Q: The target is a hydrogenase maturation protease from Cyanobacteriota, or possibly one domain of it: MNTTFSNDQNHINLVIGYGDKKKSDEGAGCHVAELIKQQKSENIEAVSVSNLTPSLASLIVQAKIVIFINTYELFENMQSEIIVKHFLANHELTNTEIDYPGSPDSLLSFVNATYDDEPNAFWIQIPATNHYNGDDFSNLTQQAIEDTIDYLKQEKIITH

The starting minibinder has 73 residues: MKIDFKELIKLVKKFTKEELEEIIEQAEEQAYEFVKENFEPNDPKSKAKYLNNLIWRLLGEIAKDRGEEKKKQ

Backbone model:
């Protein structure tokens, strides 16, 4: 008897890299997403965007795991490590007034409320120090990009 | 700009997924057109934040208007 694996393996892992690609280190999340997109893996979708907009909701609901990737400002005396936050299933938006609702928290809350969906989600923030116009990454941010890729491989979110 | 997120959610829950996707598309199109016409090419620092807030605010406003039209039927 030939056993063919017939389980649906179209459970998509979605990587959403966001930030300003024209501001050097601020484009690091987008760069990670673009590197992953180049791999063209069937179970992984990656998008590079400037902002987290409501239109992403229809893409997020198709994913089993969603990874948001952007940057944080590294101040002197801080460790220069990626920050990884894991959203728990019962995540609740506690602030009802938001001056800037383009965060992963607000977008996930919107998806939950409008599509009745709660994907497993992570938020990775890459340290950034170079904010000049351009597309060159500082050495610090380049290392953190590599650390992000290694983390995603270790968690089996991507294959390479 | 402040956005009352709980009120936004209440407004959008009144629509089907298809209707909501149309409202989202309209909000994004209007926001991009407004920013394109009203931001100077050399003032990019606040542009992304303003655009995103405008999209979310327009989503609420369009949803409110369409919700009022549904009530009249």
């Amino acid at each position: 008897m030939n056993t063919t694996f017939s389980n649906d393996q179209n459970h998509i892992n979605l990587v959403i890299g966001y930030g300003d690609k024209k501001k050097s280190d601020e484009g690091a999340g987008c760069h990670v997403a673009e590197l992953i997109k180049q791999q063209k893996s069937e179970n992984i979708e990656a998008v590079s965007v400037s902002n987290l907009t409501p239109s992403l909701a229809s893409l997020i609901v198709q994913a089993k795991i969603v990874i948001f990737i952007n940057t944080y400002e590294l101040f002197e005396n801080m460790q220069s490590e990626i920050i990884v936050k894991h959203f728990l299933a019962n995540h609740e938006l506690t602030n009802t007034e938001i001056d800037y609702p383009g965060s992963p928290d607000s977008l996930l809350s919107f998806v939950n409320a409008t599509y009745d969906d709660e994907p497993n989600a992570f938020w990775i923030q890459i340290p950034a120090t170079n904010h000049y116009n351009g597309d060159d990454f500082s050495n610090l941010t380049q290392q953190a990009i590599e650390d992000t890729i290694d983390y995603l491989k270790q968690e089996k979110i991507i294959t390479h | 700009m402040k956005i009352d997120f709980k009120e936004l959610i209440k407004l959008v829950k009144k629509f089907t997924k298809e209707e909501l996707e149309e409202i989202i598309e309209q909000a994004e199109e209007q926001a991009y057109e407004f920013v394109k016409e009203n931001f100077e090419p050399n003032d990019p620092k606040s542009k992304a934040k303003y655009l995103n807030n405008l999209i979310w605010r327009l989503l609420g406003e369009i949803a409110k208007d369409r919700g009022e039209e549904k009530k009249k039927q």

Where do they meet?

A: The structures and binding outcomes here are all computed, not measured. The binder's three helices cover a site built around the target's helical residues P54, S55, F110, A113, T114 and Y115, bordered by loops carrying N51, T53 and P101.

Q: If we make L59->I, do we lose affinity?

A: Yes, predicted affinity falls. In the binder's third helix, L59 rests against target P54 and F110, and with isoleucine no reliable bound arrangement emerges. Both are hydrophobic, so branching next to the backbone may spoil the fit.

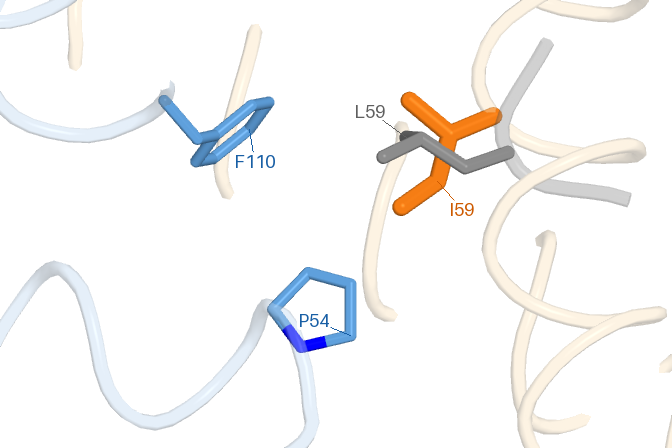
L59->I near target P54 and F110, with the old side chain gray, the new one orange and target residues blue. These views use one predicted model apiece and draw its polar contacts as dashes; the description keeps to bonds found in a majority of the models.

Q: Does I9->F bind better or worse than the running best?

A: Worse, by prediction. Binder I9, in the first helix, touches target F110 and A113. Phenylalanine adds target S109, and binder N53 reaches target P101, but binder F5 loses S109 and F110. The larger ring may crowd its neighbour.

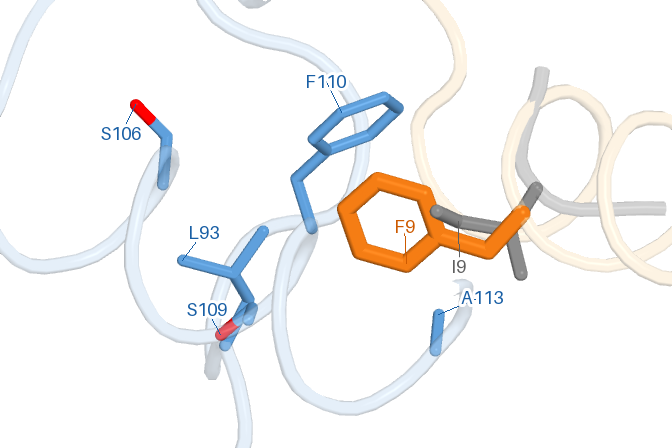
I9->F with target S109, F110 and A113.

Q: Does I3->N improve binding?

A: No, predicted binding is on a par. This binder loop residue gives up its hydrophobic contact with target P101, which seems dispensable, although contacts gained and lost elsewhere blur that reading.

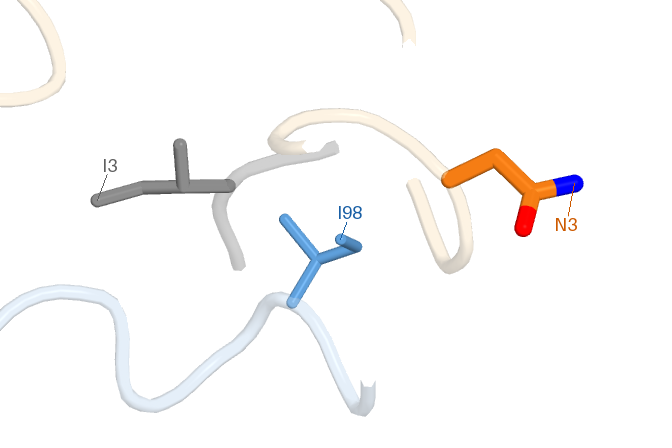
I3->N near target I98, with the old binder overlaid on the new pose.

Q: Does L20->V cost affinity?

A: No, predicted affinity rises greatly, and this becomes the running best. In the binder's second helix, L20 touches target T114, whereas valine also reaches F110. Binder V12 gains target F110 and A113, and binder K17 gains T114. The smaller side chain may let both helices settle closer, outweighing the loss of F110 by binder F5 and of hydrogen bonds from binder E28 to target T53 and the S55 backbone.

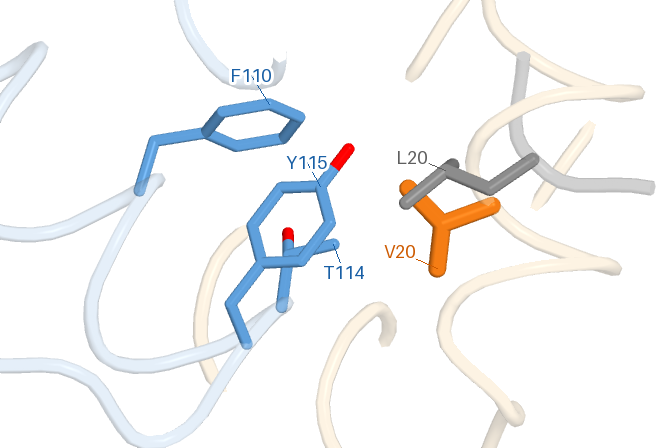
L20->V with target F110, T114 and Y115.

Q: Does I24->L/L59->F leave binding better or worse?

A: Far worse in the prediction. Binder position 24, in the second helix, keeps target P54 and S55 but loses F110, while position 59 keeps F110 but loses P54. Neither now bridges those two rings, a plausible cause, though the blame cannot be divided between the edits.

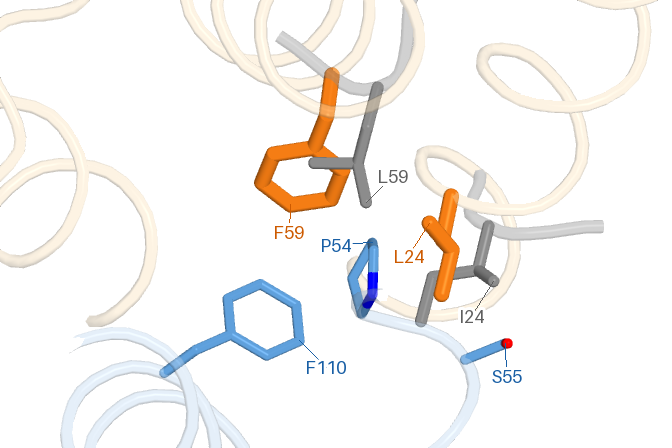
I24->L/L59->F with target P54, S55 and F110.

Q: Compared with the running best, does F5->H/I55->L improve binding?

A: No, modelled binding is about equal. In the running best, F5 of the first helix lies against target I98, P101 and S106. Histidine touches L93 and S106, and hydrogen-bonds to S109 and the S106 backbone. In the third helix, binder position 55 shifts from target P54 to T53. New polar bonds may offset lost hydrophobic packing.

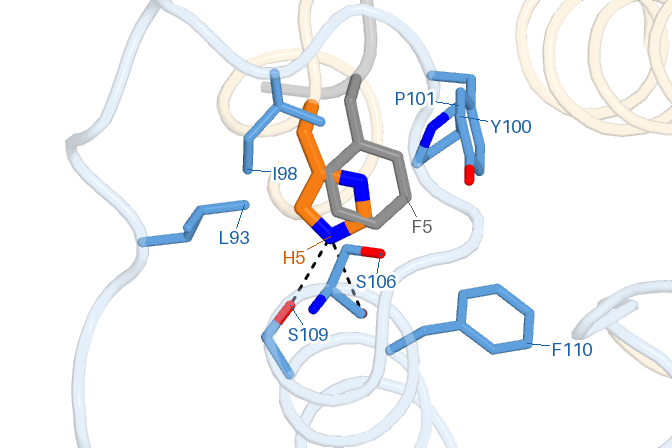
F5->H with target L93, I98, P101, S106 and S109.

Q: If we make P44->T/K45->D, do we lose affinity?

A: No, predicted affinity is kept. Both sit in a binder loop, where position 44 has no lasting target contact either way. Binder K45 grazes target D20 and K23, and aspartate puts a like charge near D20, perhaps tolerated because water screens it.

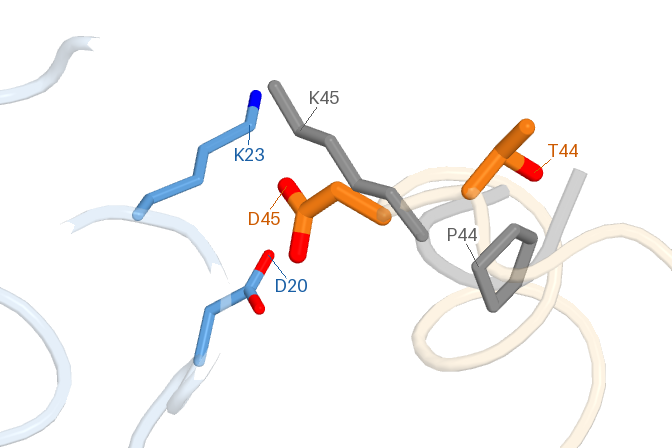
P44->T/K45->D near target D20 and K23, with the old binder overlaid on the new pose.

Q: Is K45->D/S46->G better or worse than the running best?

A: Neither, as computed. Binder D45 again approaches target D20, and loop position 46 stays off the target. The backbone of binder A48 gains a hydrogen bond to target N51 without evident benefit. The running best still carries only L20->V.

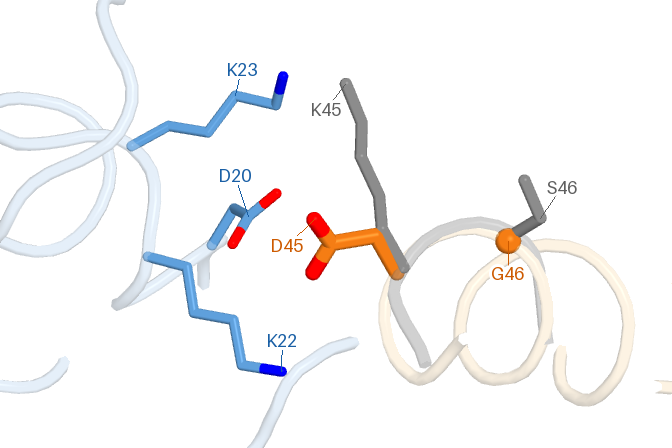
K45->D/S46->G near target D20, K22 and K23.

Q: Does K45->D/A48->P improve binding?

A: Yes, predicted binding improves, and both edits carry forward. In the binder's third helix, A48 only brushes target S50 and N51, whereas proline makes a backbone hydrogen bond to N51. Binder N52 also bonds to the target's L52 backbone, while D45 makes no steady contact. Proline may stiffen the start of the helix against this loop, but no design tests it alone.

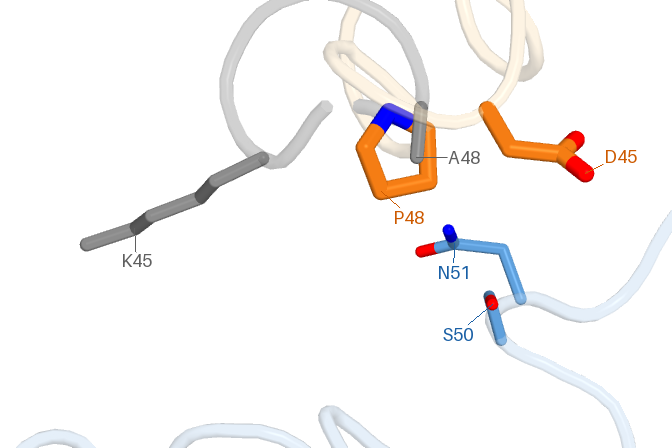
K45->D/A48->P near target S50 and N51, with the old binder overlaid on the new pose.

Q: Do we lose affinity with L59->N?

A: Yes, predicted affinity falls sharply, and the binder can no longer be placed with confidence. A polar amide is probably a poor substitute for leucine against the nonpolar rings of target P54 and F110.

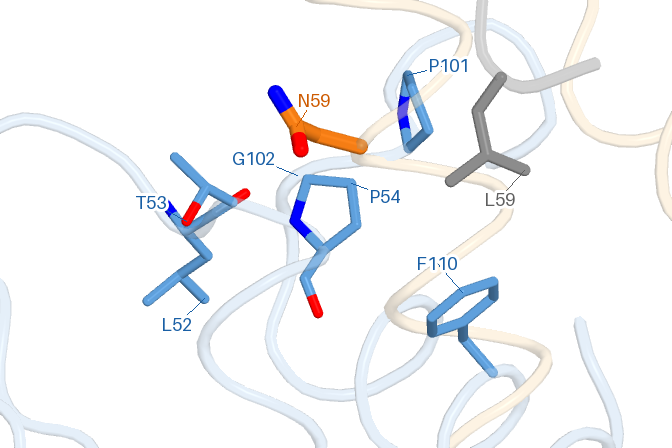
L59->N near target P54 and F110, with the variant overlaid on the earlier pose.

Q: Does K17->P/K49->T leave binding better or worse?

A: Better, by prediction, and both join the running best. Binder position 17, in the second helix, still touches target T114 and Y115, and position 49, in the third, still skims target N51. Binder F5 gains target S109, but the contacts do not clearly explain the improvement or credit either edit.

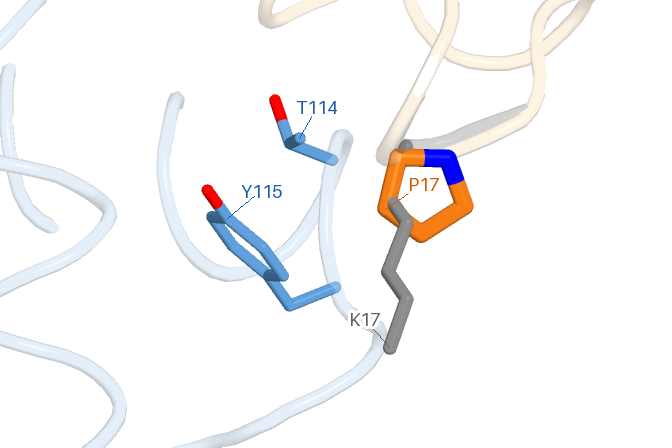
K17->P with target T114 and Y115.

Q: Does P17->M/E21->F improve on the running best?

A: No, predicted binding declines steeply. Methionine keeps target Y115 but loses T114. Nearby in the second helix, binder E21 hydrogen-bonds to Y115, whereas phenylalanine lacks a polar group and lies against target S58. Binder V20 also loses target F110, so the pair may unseat this stretch of helix.

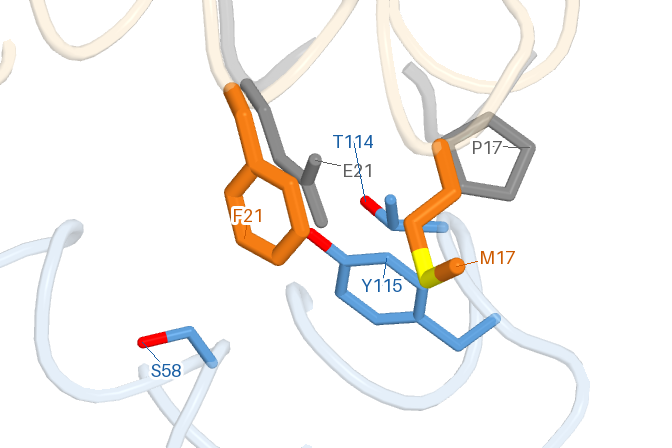
P17->M/E21->F with target S58, T114 and Y115.

Q: If we make I9->L/K47->L, does affinity drop?

A: No, it is predicted to hold. Leucine at binder position 9 meets target S109, F110 and A113, just as the similarly sized isoleucine now does. Binder loop position 47 has no stable target contact before or after.

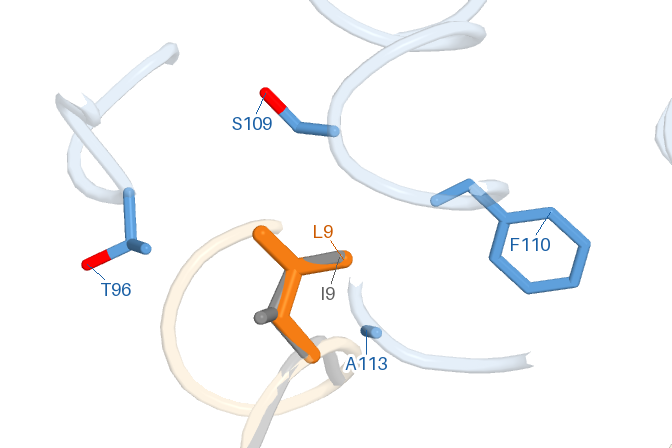
I9->L with target T96, S109, F110 and A113.

Q: Is V20->A better or worse than the running best?

A: Worse, as modelled. Alanine keeps target T114 but loses F110, and binder P17 loses T114. With leucine also inferior here, the position seems to need an intermediate size, enough to reach F110 without holding the helix away.

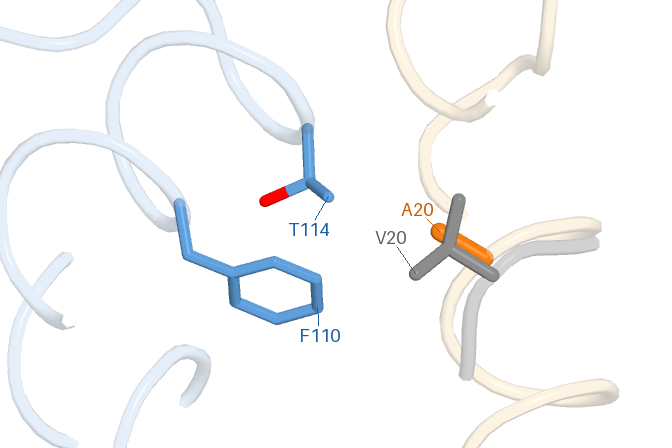
V20->A with target F110 and T114.

Q: Does I9->L/D65->E improve binding?

A: No, predicted binding is on a par. Leucine again preserves the contacts with target S109, F110 and A113, though binder F5 loses S109. Binder position 65, in the third helix, keeps its charge and stays off the interface.

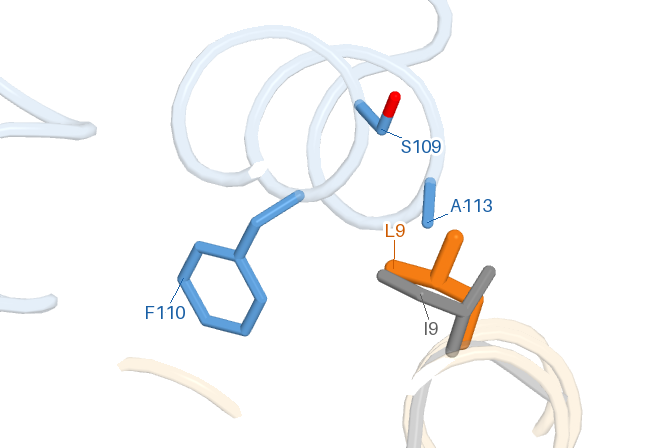
I9->L with target S109, F110 and A113.

Q: Does F34->Y cost affinity?

A: No, computed affinity is kept. Neither ring at this position in the binder's second helix engages the target, so the added hydroxyl presumably matters little.

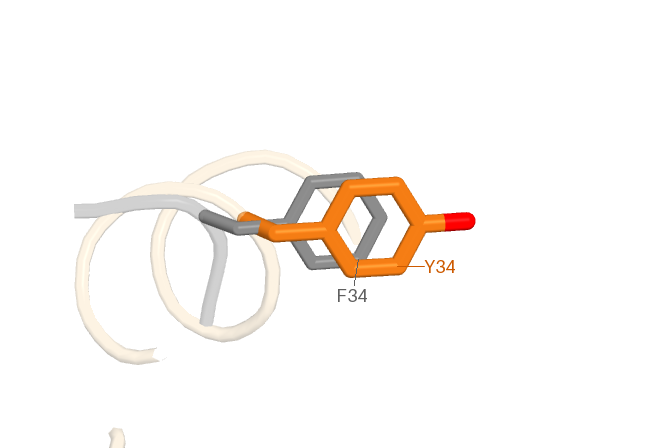
F34->Y, with no target residue close enough to be drawn.

Q: Which design is best overall?

A: The one carrying K17->P/L20->V/K45->D/A48->P/K49->T, which has a confidently modelled interface and is predicted to bind far better than the start: MKIDFKELIKLVKKFTPEEVEEIIEQAEEQAYEFVKENFEPNDPDSKPTYLNNLIWRLLGEIAKDRGEEKKKQ

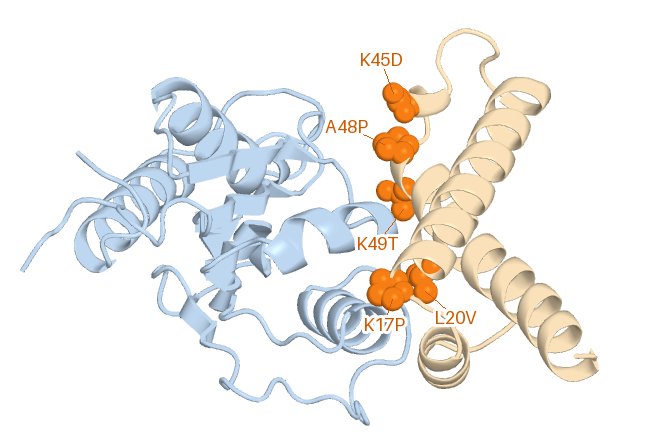
The final complex, with the target pale blue, the binder pale orange and side chains that differ from the start as orange spheres.

Q: What does this target want from a binder?

A: The predictions favor closely fitted hydrophobic side chains around target P54 and F110. On the binder, that means valine at 20, leucine at 59, and isoleucine or leucine at 9. Binder I24 and W56 also span both target rings, and V12 covers target F110, A113 and T114, though none of the three is tested alone.

At the edges, the favored design sets binder P17 against target T114 and Y115, with hydrogen bonds from binder E21 to target Y115 and from binder E28 to target S55. Binder P48 and N52 hydrogen-bond to the target loop at N51 and L52. Each proline arrives with another edit, so its own contribution is uncertain.

Binder positions 3, 34, 44 to 47 and 65 appear to tolerate the edits tried, as do 5 and 55 together. The predictions argue against isoleucine or asparagine at 59, phenylalanine at 9, alanine or leucine at 20, and the pairs I24->L/L59->F and P17->M/E21->F.